Mutating a minibinder against a Sporolactobacillus YpoC-like protein

The starting design is a 71-residue helical minibinder that lays its first two helices against a YpoC-like domain-containing protein from Sporolactobacillus. All structures and binding outcomes here are computed predictions, not measurements.

Target: MLEVPAAFCFPPFYRKQDQITFSDIVMAGTELPFFYDILFIEKPSALSSWPWEQSPQEFNNNCSDRRSEIAEAFRKRDRKRAGKPMIQSLALFIDLAIWSSGKPVETLSPSHLMAKIKSLPYAPLNIEGRLSYIIKQPDHYLSFIQLNQLEEELKKKLAVYFSKKKE

Starting design: MSEEEKRKENRRILRRLFEEFKENIKDFPEEEKEELRKEFKKDLREFMELNDFFTEEDYELFDELFDELDE

Structure prediction before any mutation:
């Protein structure tokens, strides 16, 4: 059981005094928003190597693709059903962006989070406005389409960024 | 990125949002399409108004795309 740090208690992800219960770290890491970031704060010795020290892109590729589930929820006009997988996908996007700098997510405070993501050399165009909308309205169809586009843009920019770094 | 390149990319992003919306709803019953169009238009307009990176040209494109969708 983990207490969710105050730094992560921001909508739509967690509320004050939320707790995380889990039996399997790998399962929890793919299902619970920011699980590895929270685990690192609460139990830094739980793992000897972390996703941001290994391969954030490989970790992201190995996570469940929730796009079909979300698309089906919107096809049925069931926004409630779309909400949870959208929040999961949104958290994975933020983790990918920040983990790719070699560091965990430290806070979900809107001003600090956006300042951090904007500063990344591979940030998608207009990321602050686009991501802020999704965070505020994760169960809206526009947010689903925007997140899909941002994921594509981020992965493309990361590929270019790291190919230049390896040369 | 130059300002011209940013403007072109913003228009491309706006067009892609419309194209994906149109493709995703093409097989829906007409009653549901109408409700989805109204919601999408409202949400997209609100998104554009909350941000200062859209130009008058982008608002003109928004109007054109919804006029086409309603025809």
């Amino acid at each position: 059981m983990l207490e969710v740090p105050a730094a992560f208690c921001f909508p739509p992800f967690y509320r004050k005094q939320d707790q995380i219960t889990f039996s399997d770290i790998v399962m929890a890491g793919t299902e619970l928003p920011f699980f590895y970031d929270i685990l690192f704060i609460e139990k830094p010795s739980a793992l000897s190597s972390w996703p941001w020290e290994q391969s954030p892109q490989e970790f992201n590729n190995n996570c469940s693709d929730r796009r079909s589930e979300i698309a089906e929820a919107f096809r049925k006009r069931d926004r409630k059903r779309a909400g949870k997988p959208m929040i999961q996908s949104l958290a994975l996007f933020i983790d990918l962006a920040i983990w790719s700098s070699g560091k965990p997510v430290e806070t979900l405070s809107p001003s600090h989070l956006m300042a951090k993501i904007k500063s990344l050399p591979y940030a998608p165009l207009n990321i602050e406005g686009r991501l802020s909308y999704i965070i505020k309205q994760p169960d809206h169809y526009l947010s689903f389409i925007q997140l899909n586009q941002l994921e594509e843009e981020l992965k493309k920019k990361l590929a270019v960024y790291f190919s230049k770094k390896k040369e | 990125m130059s300002e011209e390149e940013k403007r072109k990319e913003n228009r491309r992003i706006l067009r892609r949002l419309f194209e994906e919306f149109k493709e995703n709803i093409k097989d829906f019953p007409e009653e549901e399409k109408e409700e989805l169009r109204k919601e999408f238009k409202k949400d997209l307009r609100e998104f554009m108004e909350l941000n200062d990176f859209f130009t008058e040209e982008d608002y003109e494109l928004f109007d054109e795309l919804f006029d086409e969708l309603d025809e």

On the binder's first helix, L17 rests against target L142, I145, Q146 and Q149. On the second, F47 covers target R130, Y133, L142 and Q146, while E35 and E39 form salt bridges to the target's R77/R79 patch. All mutations are in the binder, and each mutant is compared with the current lead, initially this design.

F47I is predicted to bind much more weakly. Isoleucine still reaches target Y133 and L142 but loses R130 and Q146, suggesting that this shorter, branched side chain cannot cover the same surface as a flat ring.

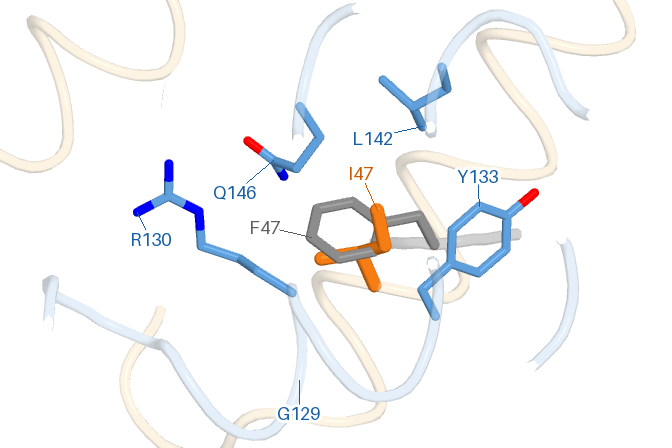
F47I beside target R130, Y133, L142 and Q146, with the old side chain gray, the new one orange and target residues blue. In every panel, a dashed line is a polar contact in that particular model; the text follows the consensus of the predictions, so the two can differ.

D27G/L36D/D63E is predicted to bind more tightly and becomes the current lead. L36, on the second helix, only grazed target R77, whereas aspartate forms a salt bridge with it. Positions 27 and 63 make no lasting target contact, so the new charge pair is the likeliest explanation, though this mutant does not isolate it.

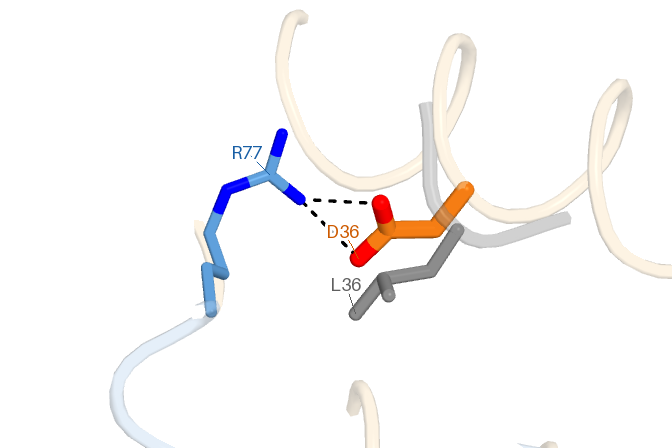
L36D beside target R77.

S2T leaves predicted binding about the same and is not kept. Neither side chain at this N-terminal position engages the target steadily.

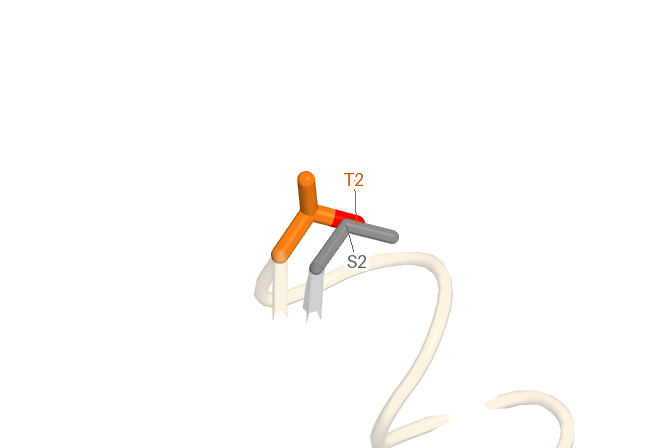
S2T, with no target residue close enough to draw.

With F40L, predicted binding weakens. The second-helix phenylalanine spans target Y141, L142 and I145, but leucine reaches only L142. The smaller side chain probably leaves this hydrophobic patch underfilled.

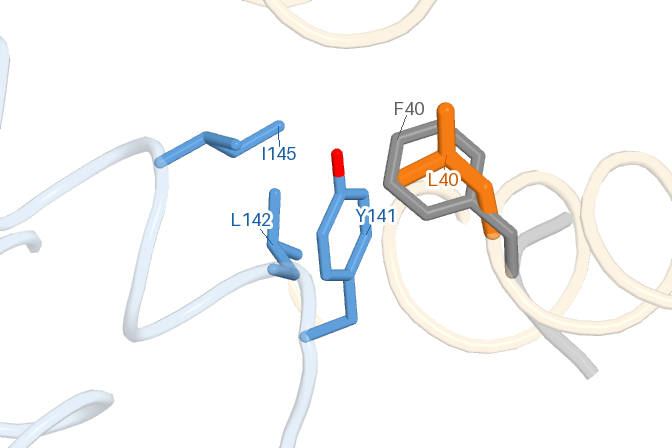
F40L beside target Y141, L142 and I145.

M1V/F47Q/F53Q is predicted to bind far more weakly. Q47 hydrogen-bonds to target Q146 but loses R130, Q53 only brushes target N126, and V1 gives up a marginal contact with target L125. The effects cannot be separated, but the result agrees with F47I in pointing to a need for the ring at 47.

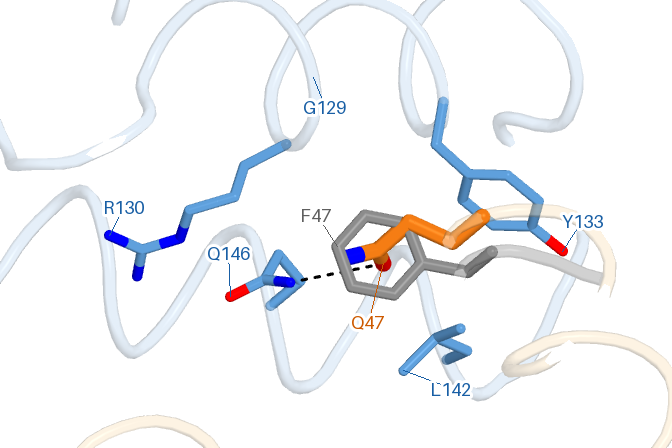
F47Q beside target R130, Y133, L142 and Q146.

E32L/L44P/F53W also binds much more weakly in the prediction. The new residues keep their respective target partners, R77, L142 and N126, although binder E35 loses its salt bridge to R77. Proline within the second helix is a plausible culprit because it disrupts backbone hydrogen bonding, but the other mutations may contribute.

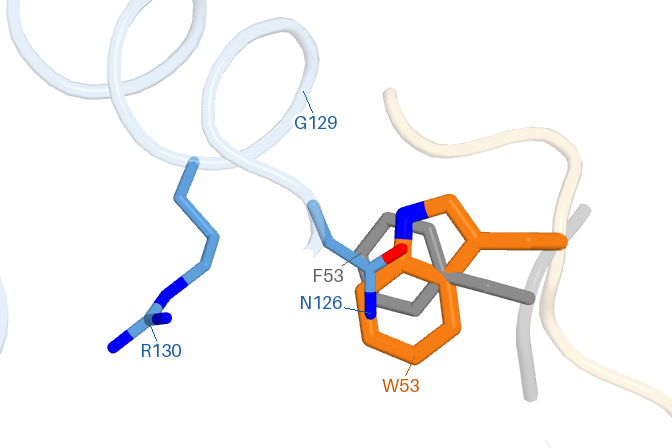
F53W beside target N126, G129 and R130.

P29N is predicted to bind more tightly and joins the current lead. Neither residue holds a contact with the target, so the contacts do not explain the gain. A more flexible loop before the second helix is one possibility.

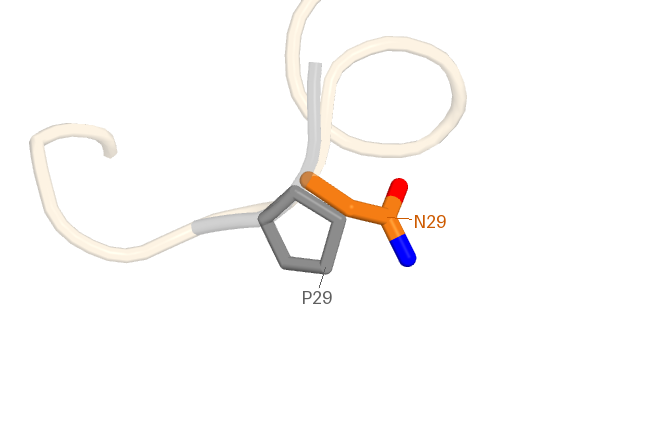
P29N, with no target residue near enough to show.

R16I/E20K/E32K makes little difference to predicted binding and is set aside. I16 retains target Q149 but loses the salt bridge to E152. K20 keeps the packing on target I145 and a backbone hydrogen bond with Y141, and K32 still lies against target R77 despite their like charges. Unless the effects cancel, these charges appear dispensable in this background.

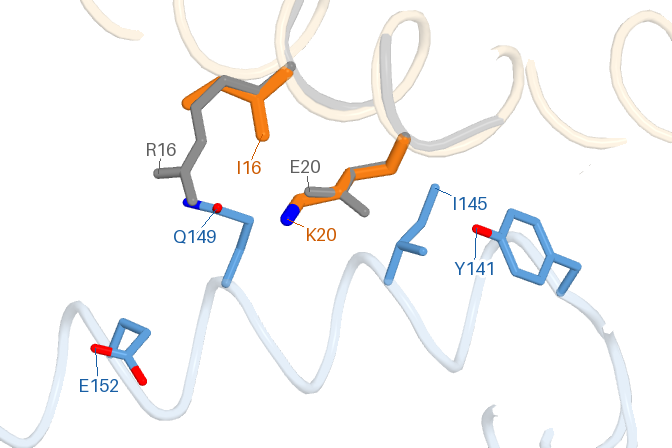
E20K and R16I beside target Y141, I145, Q149 and E152.

For L44N/F53Y, the prediction is tighter binding, making it the current lead. N44 stays against target L142, while the loop residue Y53 adds target L125 to the existing N126 contact. Binder E46 also picks up target Y133 and Q137. The pair may seat the second helix better, but this mutant alone cannot say which mutation matters.

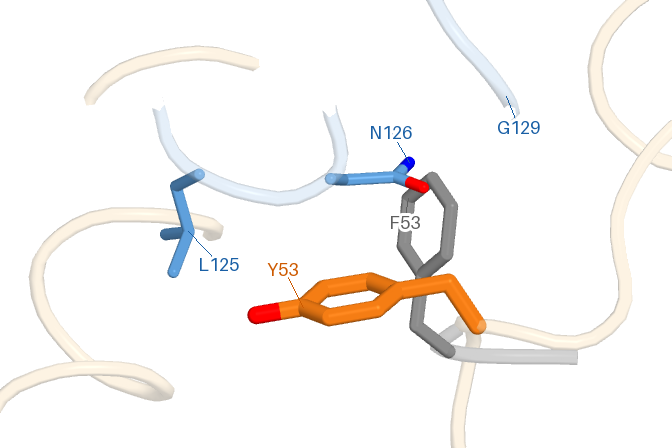
F53Y beside target L125, N126 and G129.

E20D/Y53F is predicted to bind about as tightly as the current lead, which stays. D20 preserves the contacts with target Y141 and I145, and F53 those with L125 and N126. A backbone hydrogen bond needs no particular side chain, which may explain the tolerance at 20.

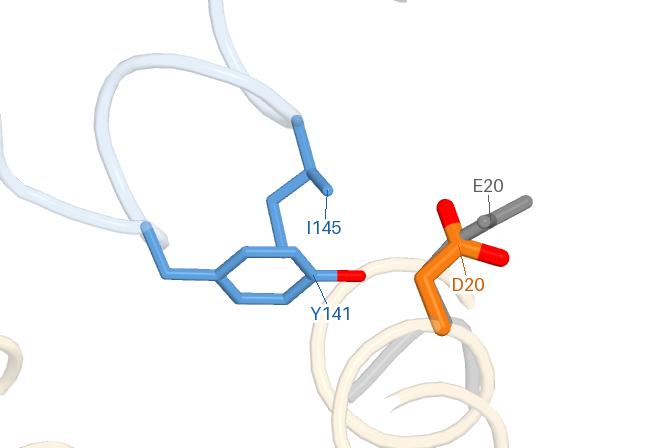
E20D beside target Y141 and I145.

D36N is predicted to bind more weakly. The salt bridge to target R77 becomes a neutral hydrogen bond, and binder F28 and E32 stop packing on that arginine. Because asparagine is nearly the same shape as aspartate, the charge is probably what counts.

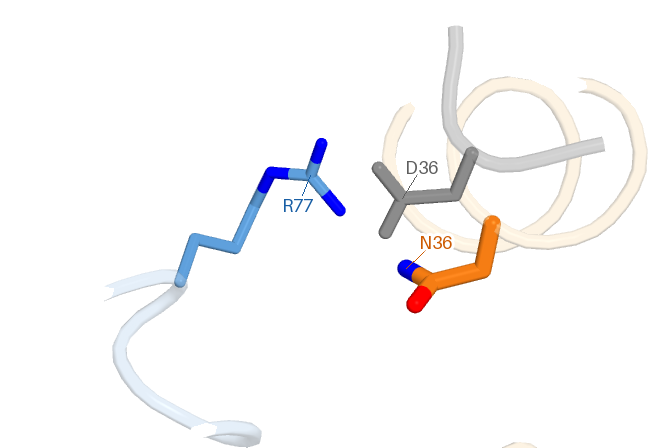
D36N beside target R77.

E32S/D43R gives far weaker predicted binding. In the current lead, E32 both packs on target R77 and forms a salt bridge with it, whereas serine offers only a hydrogen bond. R43 loses the aspartate's hydrogen bond to target H140 and brings positive charge near target R79. Either mutation could hurt on this basic surface.

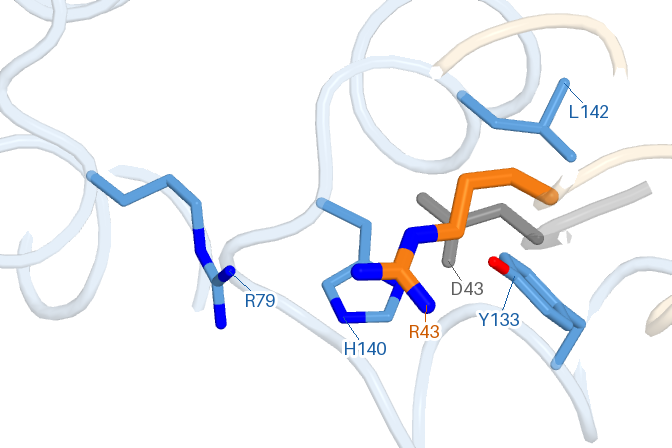
D43R beside target R79, Y133, H140 and L142.

E39M/F40V/N51D is predicted to bind much more weakly, and its placement is too uncertain to read new contacts. It removes the acid paired with target R79, shrinks the side chain covering Y141, L142 and I145, and adds a charge where N51 met target G129. F40L makes the valine a suspect, but not necessarily the only one.

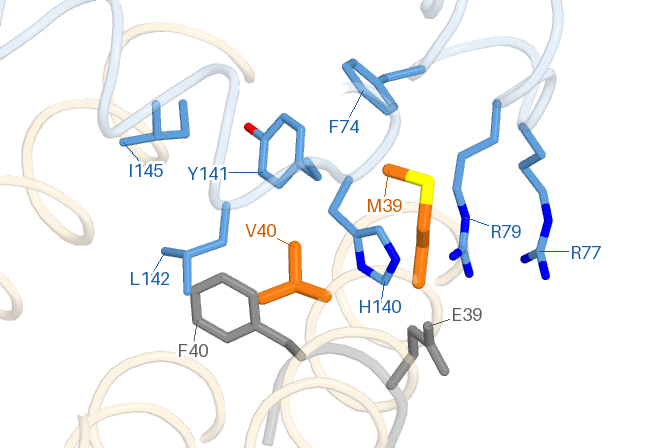
F40V and E39M near target R77, R79, Y141, L142 and I145.

Y53F alone leaves predicted binding essentially unchanged, and tyrosine is retained. Both rings lie against target L125 and N126, so the hydroxyl seems unnecessary. This points to L44N as the likelier source of the earlier gain, although its unchanged contact with target L142 does not reveal why.

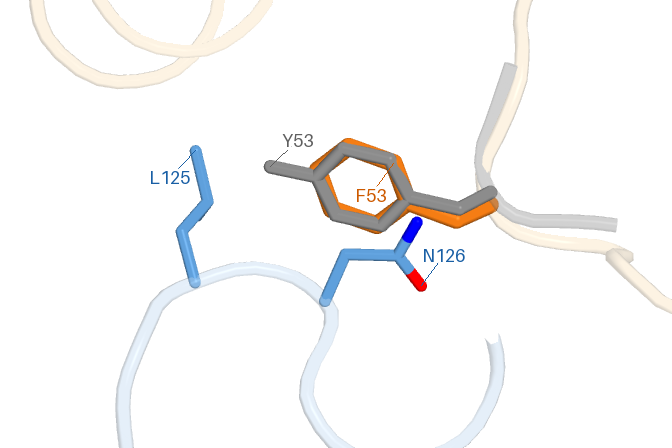
Y53F beside target L125 and N126.

The reversion D36L is predicted to bind more weakly. Leucine loses the salt bridge to target R77 and finds no stable partner instead. Together with D36N, this supports negative charge at 36 as a source of the gain from D27G/L36D/D63E.

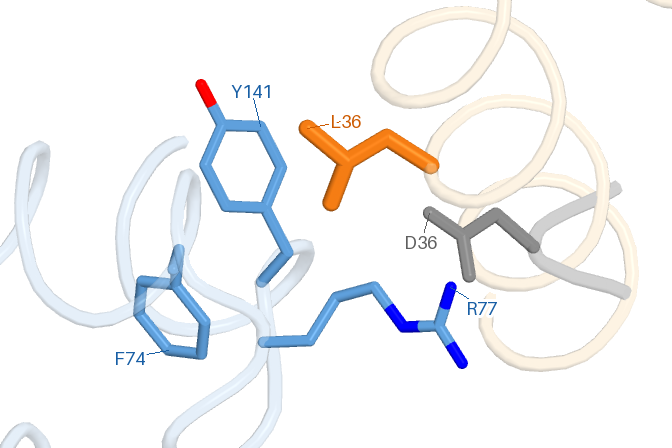
D36L near target F74, R77 and Y141.

Predicted binding is much weaker for E9Q/L17W. Q9 still contacts target L125. W17 still packs on target L142, I145 and Q146 and now hydrogen-bonds to Q149, but binder I13 loses target R130. The bulky indole may displace the first helix, though E9Q cannot be excluded.

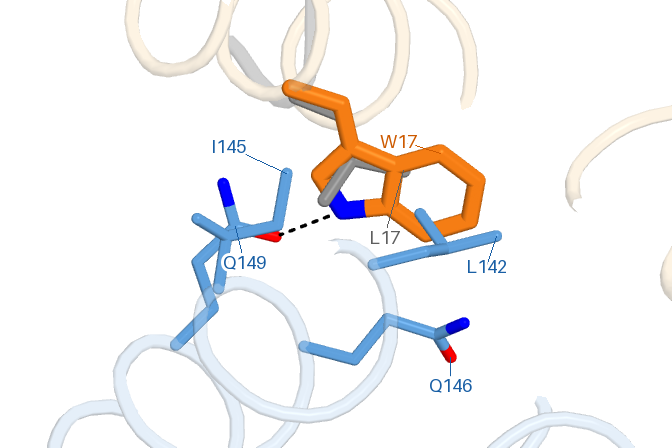
L17W beside target L142, I145, Q146 and Q149.

E32G is predicted to bind far more weakly. Glycine loses the salt bridge and nearly all contact with target R77, and binder F28 comes away from that arginine too. Since lysine was tolerated here in an earlier combination, lost packing and glycine's poor helix propensity may matter more than lost charge.

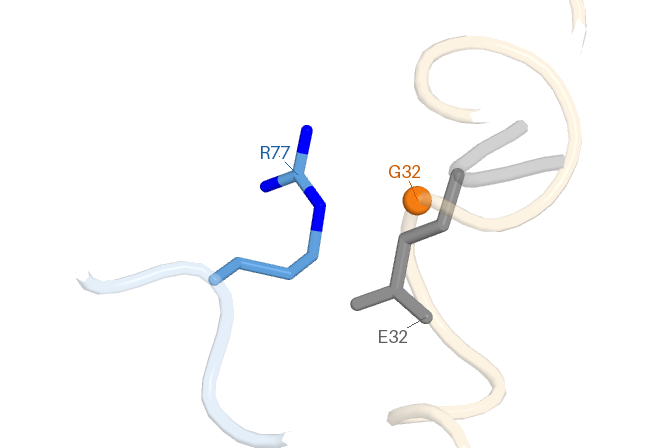
E32G beside target R77.

I13M is predicted to bind about as well as the current lead and is not adopted. This first-helix methionine keeps target R130 and adds packing on L125 and a backbone hydrogen bond with Q149. Extra contacts do not necessarily bring a predicted gain.

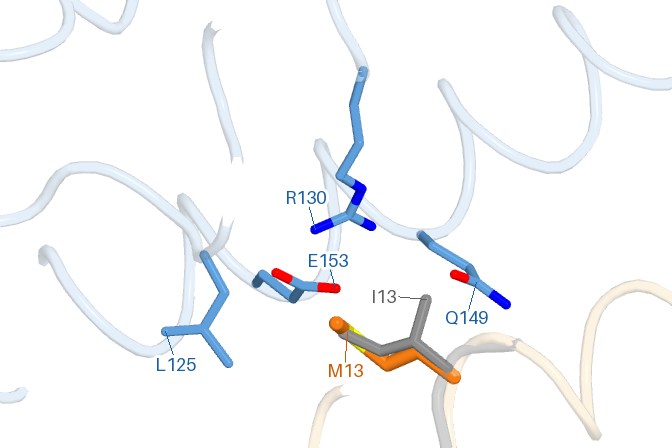
I13M beside target L125, R130, Q149 and E153.

The best design overall carries D27G/P29N/L36D/L44N/F53Y/D63E. It is predicted to bind much more tightly than the starting design, with a confidently modelled interface.

Final design: MSEEEKRKENRRILRRLFEEFKENIKGFNEEEKEEDRKEFKKDNREFMELNDYFTEEDYELFEELFDELDE

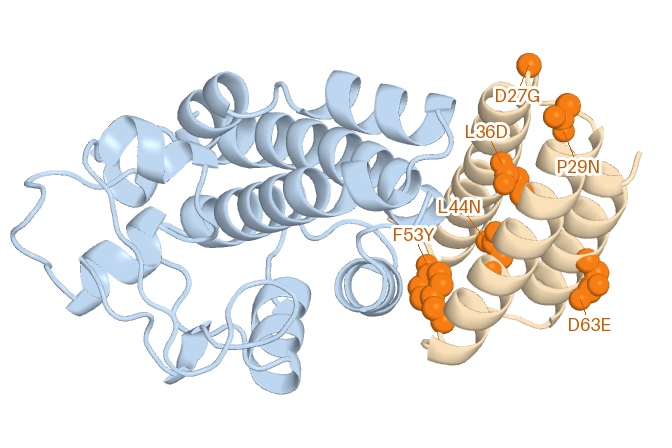
The final complex, with the target pale blue, the binder pale orange and side chains that differ from the start as orange spheres.

Against this target, the predictions favor a closely fitted hydrophobic center with an acidic flank. Binder F40 should cover target Y141, L142 and I145, and F47 should cover R130, Y133 and Q146. Smaller replacements fare worse at both, while leucine looks preferable to tryptophan at 17. Facing target R77 and R79, the predictions favor aspartate at 36 and a long, helix-compatible side chain such as glutamate at 32. Binder E35, E39 and D43 complete this flank and are reasonable to keep, though none was changed alone. Asparagine is favored at 29 and probably at 44, either phenylalanine or tyrosine serves at 53, and positions 13, 16 and 20 appear more tolerant. The predictions argue against glycine at 32 and neutral residues at 36 and, on evidence from combined mutations only, against proline at 44 and arginine at 43.